# Shaping a nanobody against FixH

The target was the FixH protein of *Siphonobacter aquaeclarae*, or possibly one domain of it. The binding site combined exposed strands with neighbouring loops and a bit of helix, and the binder was a nanobody of 122 residues.

Target sequence: MSRRYLKRVMNYLPHQHTLTIALPTALKKGELVCHHLTQKYQDFKVSLARVPNSLVRLTTEHMASGRWLVQVFWTDGDREYFLEEELMIRG

Starting nanobody: QVQLVESGGGSAQPGGSLRLSCAVSGSISNAAAIGWFRQAPGKQRELVARIAILKGTANYADSVKGRFTISRDNGWNTVYLQSNSLKPEDSAVYYCNVKNFVSIAEEDYDYWGQGTQVTVSS

Folding the sequences together gives this model.
């Protein structure tokens, strides 16, 4: 198994209603896409631009509870990147 | 970027009603919830009512349950607070608020309007 996918890119803090996403490269432009795996109408996406320190903070306070697929598509200006992770959101 | 402008405040007698409006302009694609907070002199700002945009659920402070109703138009261009059975303790500046899903760098999750005064005579 690749140890790179075992690094904590996404850190879910349920008591703080927060998901932090620390990308390994610069983020000039990107998109956060969140899929609720059983209620598609809950899906949302957010455009990302010029994220300092490549750190994105997402509030989970108003997300429905359940299983989510969180995807990040981004570019550092030279290359395009993609990461995704399944998470159990406590609502 | 989201801009919020409140209207509909004013004076009321106890037991009266006011309908507050929040005009929402700009993109709400990052918006998780829209609602109303209030602040009376010498007190901390408190939640009054809020709608989670995607869940569709509304939450109310205990002090206004059964008296206030939050609603919106189909396009989220306007969010309303129907405030019935008003009491002197409802007197405050009422603020429209948007809480975004994502906070980047030093920006807060929250955007605020300038507020509208509600005064209920004693």
């Amino acid at each position: 198994m690749s140890r790179r996918y075992l690094k904590r890119v996404m850190n879910y803090l349920p008591h703080q209603h927060t998901l932090t996403i620390a990308l390994p490269t610069a983020l000039k432009k990107g998109e956060l896409v969140c899929h609720h795996l059983t209620q598609k109408y809950q899906d949302f996406k957010v455009s990302l631009a010029r994220v300092p320190n490549s750190l994105v903070r997402l509030t989970t306070e108003h997300m429905a509870s359940g299983r989510w697929l969180v995807q990040v598509f981004w570019t550092d200006g030279d290359r395009e990147y993609f990461l995704e992770e399944e998470l159990m959101i406590r609502g | 970027q989201v801009q919020l402008v409140e209207s509909g405040g004013g004076s009321a007698q106890p037991g009266g009603s006011l309908r507050l409006s929040c005009a929402v302009s700009g993109s709400i694609s990052n918006a998780a919830a829209i609602g109303w907070f209030r602040q009376a002199p010498g007190k901390q700002r408190e939640l009054v009512a809020r709608i989670a945009i995607l869940k569709g659920t509304a939450n109310y402070a205990d002090s206004v349950k059964g008296r206030f109703t939050i609603s919106r138009d189909n396009g989220w261009n306007t969010v309303y607070l129907q405030s019935n059975s008003l009491k002197p303790e409802d007197s405050a500046v009422y603020y429209c608020n948007v809480k975004n899903f994502v906070s980047i760098a030093e920006e807060d999750y929250d955007y605020w309007g300038q507020g509208t005064q509600v005064t209920v005579s004693s």

The structures and binding effects described here, however plausible, were computed and never measured. Residues are numbered sequentially along each chain, without an antibody numbering scheme.

In the starting model, the nanobody's third binding loop, CDR3, ran alongside the target's Arg57 to Thr59, backbone bonded to backbone. Its side chains lay on a hydrophobic patch that included the target's Phe44, Val46 and Leu58, while CDR1 and CDR2 gathered around the target's His62. Each candidate was built from, and compared with, the baseline, meaning the best design up to that point.

## CDR3 and the strand edge

The first candidate changed valine 102 to isoleucine and isoleucine 104 to threonine, both in CDR3. The valine had rested on the target's Val46 and Val56, and the isoleucine on its Val51. The pair was predicted to boost binding and became the baseline. Ile102 kept the valine's contacts and also reached the target's Leu48, while Thr104 only grazed its neighbours. Fuller coverage of the hydrophobic patch may have outweighed the loss of a salt bridge from the binder's Lys99 to the target's Glu61, though neither change was tried alone.

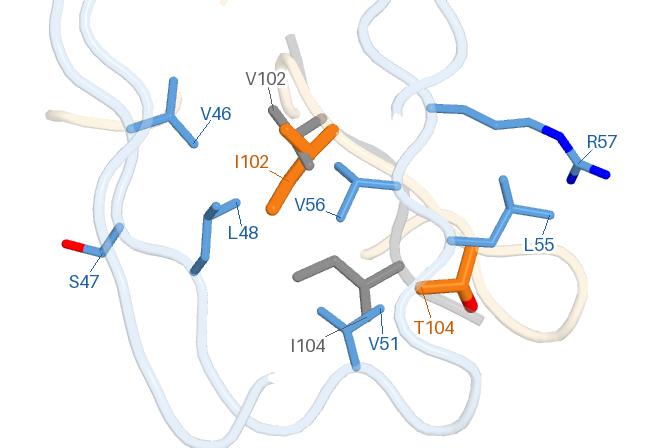
Valine 102 to isoleucine and isoleucine 104 to threonine near the target's Val46, Leu48, Val51 and Val56, with old side chains gray, new ones orange and target residues blue. Only one of the repeated predictions is pictured each time, with dashes for its possible hydrogen bonds; a bond that most other predictions lack is treated as absent in the text.

Next came arginine 50 to tyrosine in CDR2, with threonine 104 to asparagine. The arginine had formed a salt bridge with the target's Glu61 and leaned on His62; the threonine had brushed Val51, Leu55 and Arg57. Predicted affinity decreased sharply. Asn104 made hydrogen bonds to the target backbone at Leu55 and Arg57, and Tyr50 still touched His62, but a neutral ring could not replace the charge pairing. That loss was a plausible cause.

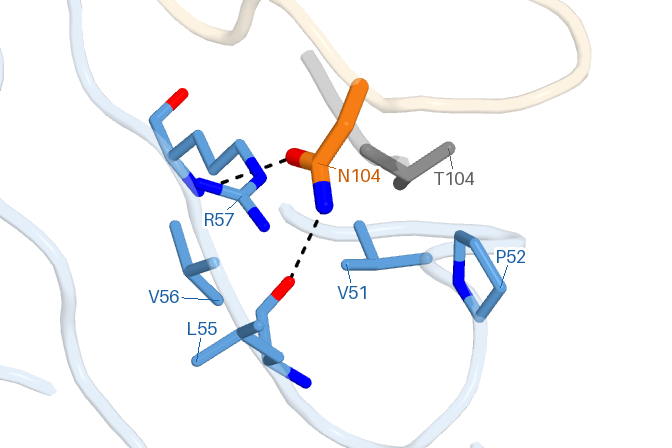
Threonine 104 to asparagine beside the target's Leu55, Val56 and Arg57.

Another candidate changed only asparagine 100 to aspartate, at a CDR3 position that had scarcely met the target's Thr59. The modelled interaction got much weaker. Asp100 made just glancing contact with the target's Arg50 and Thr59, which did little to explain the result. The added negative charge may have been poorly accommodated, or the asparagine may have helped shape the loop.

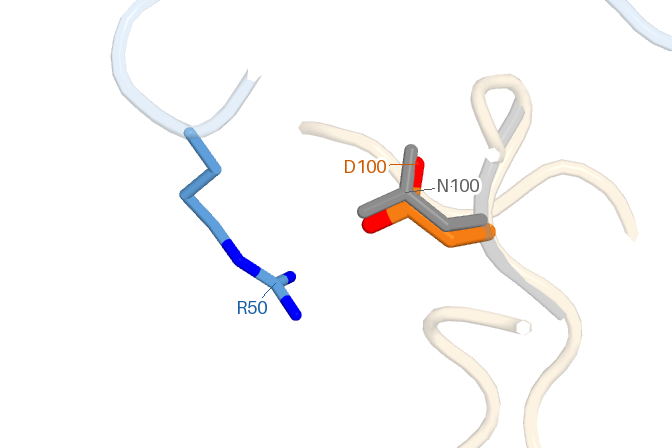
Asparagine 100 to aspartate, shown with the target's Arg50.

Threonine 104 to leucine was then paired with alanine 105 to aspartate. Both old residues had lightly touched the target's Arg57, the threonine also skimming Val51 and Leu55. This combination was expected to hurt badly. Leu104 merely skirted the target from Ala49 to Pro52, and Asp105 found no lasting partner. Apparently neither the extra hydrophobic bulk nor the charge had anything to settle against.

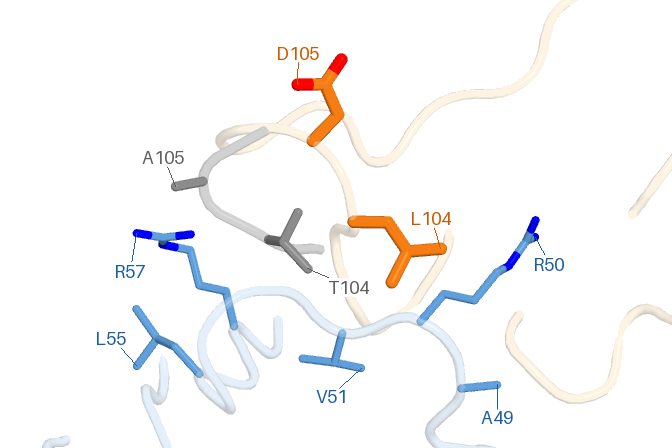
Threonine 104 to leucine and alanine 105 to aspartate near the target's Ala49, Arg50, Val51 and Arg57.

## The hydrophobic patch and its rim

In CDR3, phenylalanine 101 to tryptophan altered a residue that sat on the target's Phe44, Val46 and Leu58 and shared a backbone hydrogen bond with Thr59. Predicted affinity increased, and the tryptophan joined the baseline. It preserved all those interactions and extended to the target's His62 and Met63. The larger ring system probably filled the space between the patch and the adjoining loop more completely.

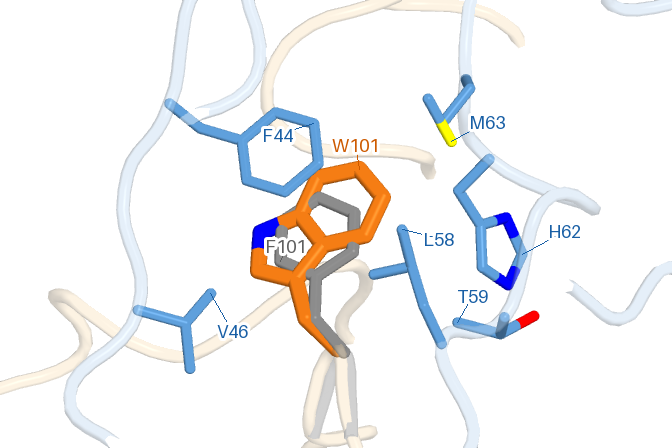
Phenylalanine 101 to tryptophan among the target's Phe44, Val46, Leu58, His62 and Met63.

Over in CDR2, the next change was lysine 55 to tyrosine. The lysine had donated a hydrogen bond to the backbone of the target's Glu61 and lain against His62 and Ala64. The swap was predicted to diminish binding greatly. Tyr55 instead met the target's Tyr41 and Gln42, bonding to the Tyr41 backbone, and the binder's Leu54 lost its backbone hydrogen bond to Gln42. A long, flexible amine seemed better suited to holding CDR2 against the His62 loop.

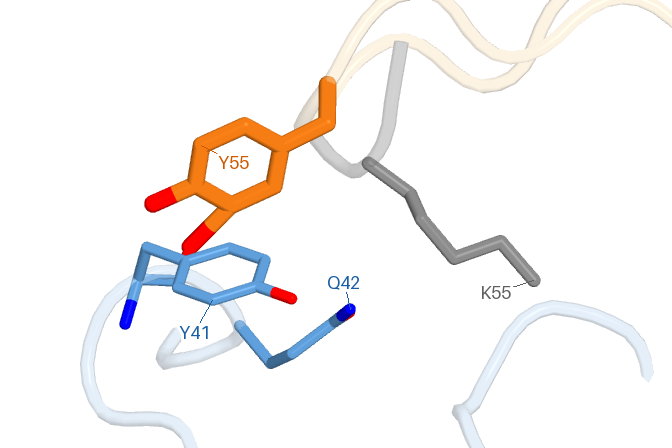
Lysine 55 to tyrosine by the target's Tyr41 and Gln42, with the old binder laid onto the new pose.

Tryptophan 101 to arginine was tried together with serine 103 to isoleucine. The tryptophan had spanned the hydrophobic patch, and the serine had paired its backbone with the target's Arg57. The modelled interaction became far weaker, and no reliable binding arrangement emerged, so there were no new contacts to interpret. Putting a charge on the patch and a branched side chain at the strand edge could both have contributed.

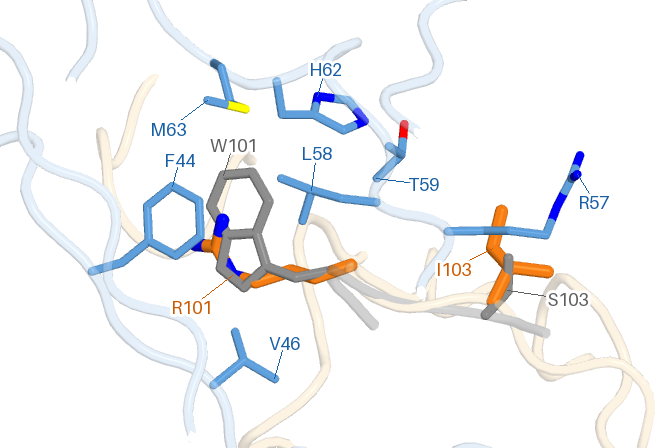
Tryptophan 101 to arginine and serine 103 to isoleucine, with the target's Phe44, Val46, Arg57 and Leu58.

## The flanks of CDR3

The following candidate combined lysine 99 to aspartate with tyrosine 109 to tryptophan. The lysine had rested on the target's Thr59, and the tyrosine had bonded to the backbone of the target's Arg50. A steep decrease in predicted affinity followed. Trp109 lay along the target's Arg57 to Thr59, and Asp99 bonded to His62 but sat close to the negative Glu61. The binder's Lys55 also lost its bond to Glu61. Charge repulsion was a likely culprit, although the tryptophan could have shared the blame.

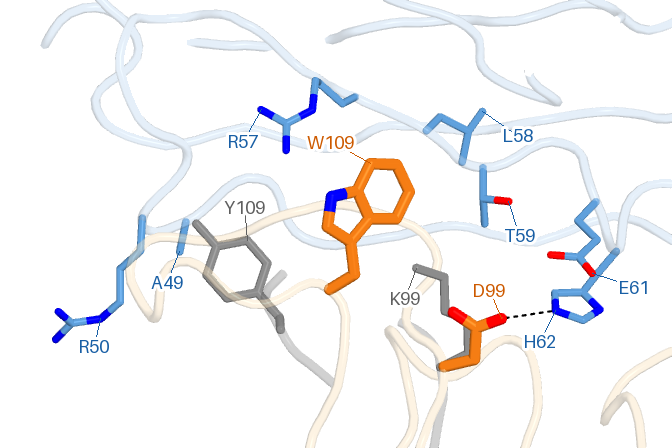
Lysine 99 to aspartate and tyrosine 109 to tryptophan near the target's Arg57, Thr59, Glu61 and His62.

Serine 103 to glutamine came with glutamate 106 to methionine. The serine had held the backbone link to the target's Arg57, while the glutamate had touched Pro52. Together the changes were expected to hurt considerably. Gln103 retained the link, but Met106 had no consistent contact with the target. Trading a charged residue for an unpartnered greasy one may have been costly, as may the extra length at 103.

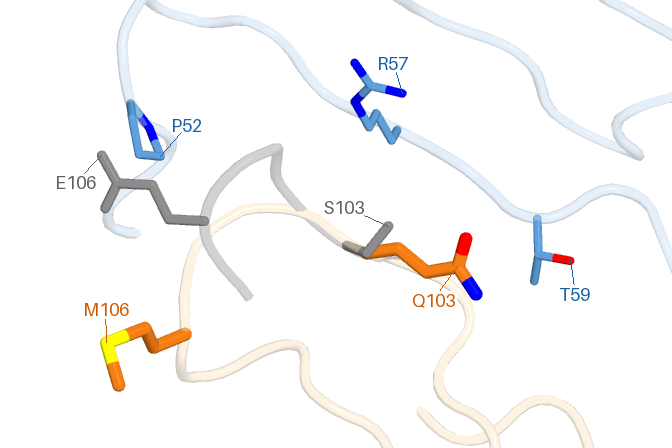
Serine 103 to glutamine and glutamate 106 to methionine, with the target's Pro52, Arg57 and Thr59.

## The core of the contact

Tryptophan 101 to leucine put a smaller hydrophobic residue where the rings had reached from the target's Phe44 across to His62 and Met63. It was predicted to diminish binding substantially. Leu101 still covered the target's Phe44, Val46 and Leu58 but fell short of His62 and Met63, and the binder's Leu54 and Lys55 lost their hydrogen bonds to the target. Hydrophobicity alone seemed insufficient here without a broad, flat surface.

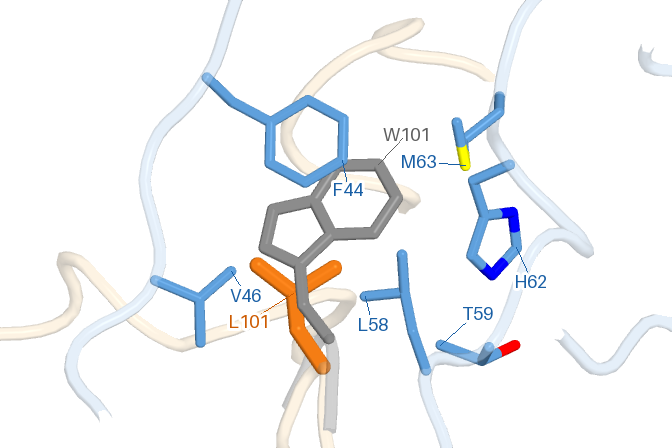
Tryptophan 101 to leucine among the target's Phe44, Val46, Leu58, His62 and Met63.

Serine 103 to glycine removed the side chain from the residue whose backbone paired with the target's Arg57. The modelled interaction got markedly weaker. That pairing survived, yet in CDR2 the binder's Leu54 and Lys55 again lost their hydrogen bonds. Glycine's flexibility may have made the extended shape of CDR3 harder to maintain.

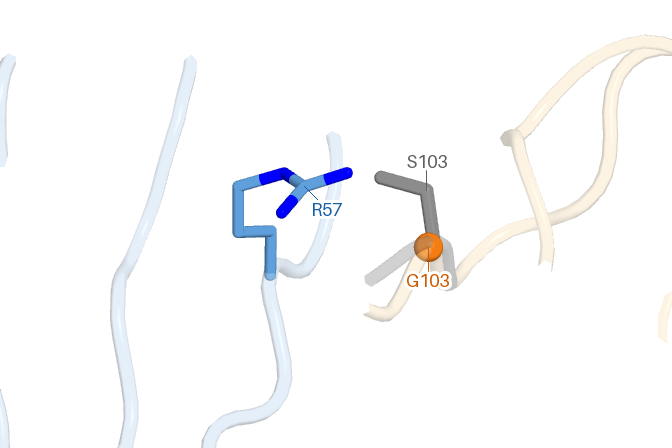
Serine 103 to glycine opposite the target's Arg57.

Tryptophan 101 to arginine was also tested alone, replacing the rings that covered the patch and touched the target's His62 and Met63. Predicted affinity decreased. Arg101 kept the backbone bond to the target's Thr59 and lay on Phe44 and Val46, but missed Leu58, His62 and Met63, a loss of coverage that probably accounted for the drop. The contacts did not explain why leucine had fared worse. The heavier setback in the earlier arginine pairing suggested that Ile103 had added a penalty.

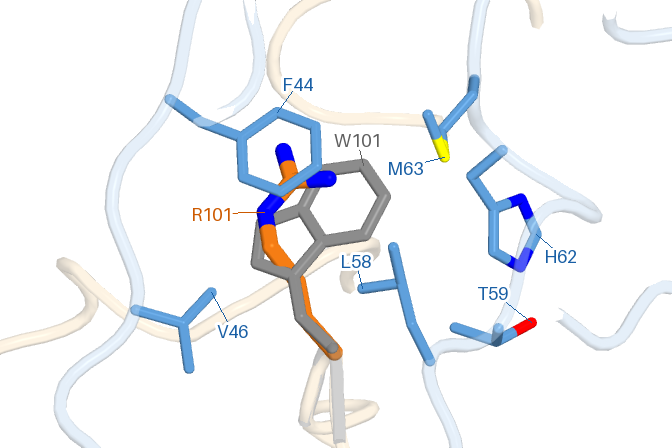
Tryptophan 101 to arginine beside the target's Phe44, Val46, Leu58 and His62.

One candidate joined lysine 55 to isoleucine with isoleucine 102 to methionine. The lysine had engaged the target's Glu61, His62 and Ala64, and the isoleucine its Val46 and Val56. The pair was expected to hurt a great deal. Met102 spread further, onto the target's Leu48 and Leu58, while Ile55 met Tyr41 and Gln42, much as the tyrosine had. The repeated departure from the His62 loop pointed to position 55, without clearing the methionine.

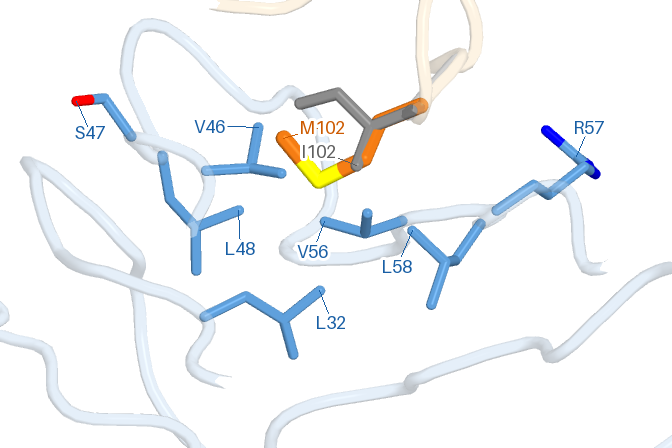
Isoleucine 102 to methionine near the target's Val46, Leu48, Val56 and Leu58.

## Around His62 and along the strands

Asparagine 30 to glutamine in CDR1 accompanied alanine 52 to serine in CDR2. The asparagine had touched the target's Val46, and the alanine its His62. The modelled interaction got stronger, and both changes entered the baseline. Each kept its old contact and added a hydrogen bond, Gln30 to the backbone of the target's Ser47 and Ser52 to His62. These modest extensions likely brought polar groups within easier reach of partners, though their separate contributions were unknown.

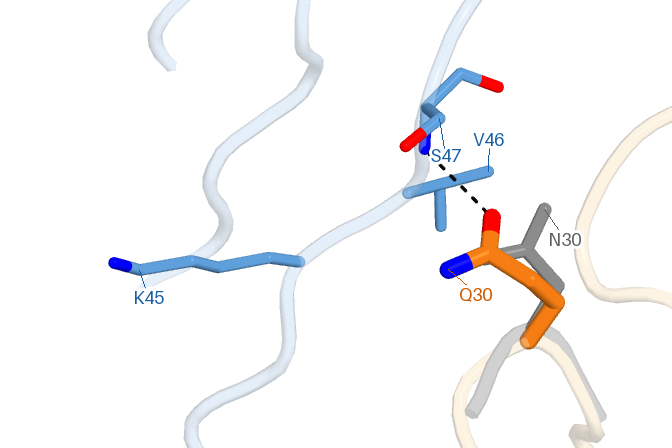
Asparagine 30 to glutamine alongside the target's Lys45, Val46 and Ser47.

Serine 103 to alanine took the hydroxyl off the residue paired with the target's Arg57. Predicted affinity was essentially unchanged, and the baseline kept its serine. Ala103 made the same backbone bond, so the hydroxyl appeared dispensable. Given the glycine result, what seemed to matter was having a small side chain to restrain the backbone.

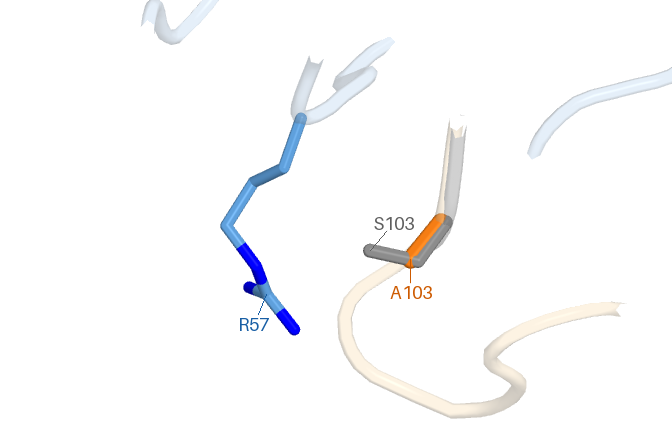
Serine 103 to alanine opposite the target's Arg57.

Alanine 32 to histidine in CDR1 was combined with alanine 105 to tryptophan in CDR3. The former alanine had nestled against the target's His62, and the latter had just grazed Arg57. These changes were predicted to diminish binding severely. His32 still touched His62 and Trp105 reached the target's Pro52, but the binder's Ala33 and Arg50 lost contact with His62, and the salt bridge to Glu61 broke. Crowding around His62 was a reasonable explanation, although the tryptophan might also have shifted the binder.

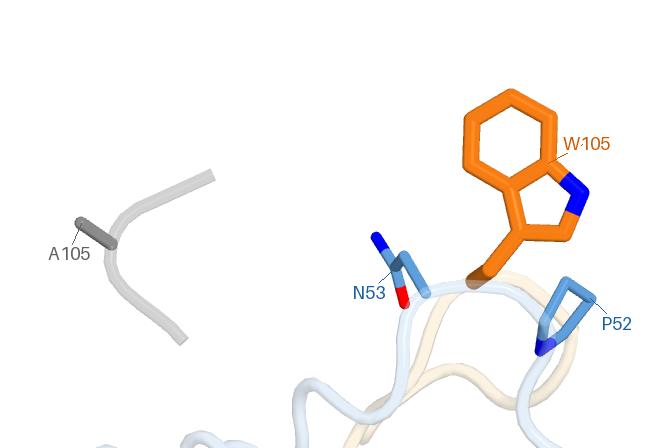
Alanine 105 to tryptophan by the target's Pro52 and Asn53, with the old binder laid onto the new pose.

## What FixH wants from a binder

The best design carried Gln30, Ser52, Trp101, Ile102 and Thr104 as its changes from the start. Its predicted affinity was far higher than the starting nanobody's, and its interface was modelled with confidence.

Final nanobody: QVQLVESGGGSAQPGGSLRLSCAVSGSISQAAAIGWFRQAPGKQRELVARISILKGTANYADSVKGRFTISRDNGWNTVYLQSNSLKPEDSAVYYCNVKNWISTAEEDYDYWGQGTQVTVSS

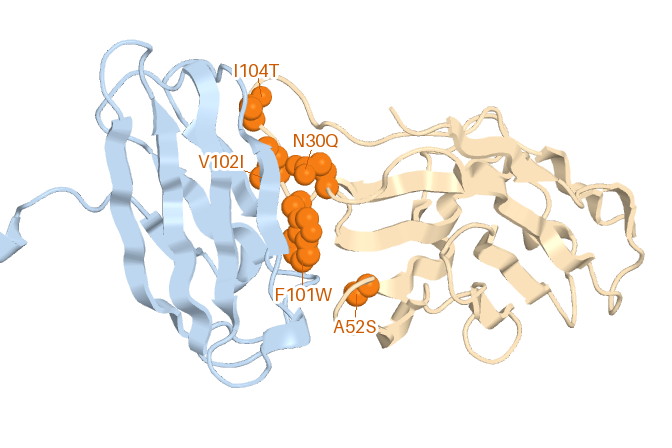
The whole final complex, with the target pale blue, the binder pale orange and side chains that differ from the start as orange spheres.

The predictions favored a CDR3 that paired its backbone with the target's Arg57 and Thr59 while covering the hydrophobic patch. The clearest preference was for a large aromatic at binder position 101, where tryptophan beat phenylalanine, leucine and arginine. Beside it, the favored design had hydrophobic isoleucine at 102, a small residue at 103 (serine or alanine, but not glycine) and threonine at 104.

Around the target's Glu61 and His62, the models favored the binder's positively charged Arg50 and Lys55, with small residues at 32, 33 and 52. Serine at 52 and glutamine at 30 were favored as a pair, each supplying a hydrogen bond.

The predictions argued against aspartate at binder position 100 and against replacing Lys55. From paired changes, they also cautioned against negative charge near the target's Glu61, crowding at His62 and extra bulk at binder positions 103 to 105. New contacts often failed to help in these models when the grip on the His62 loop loosened at the same time.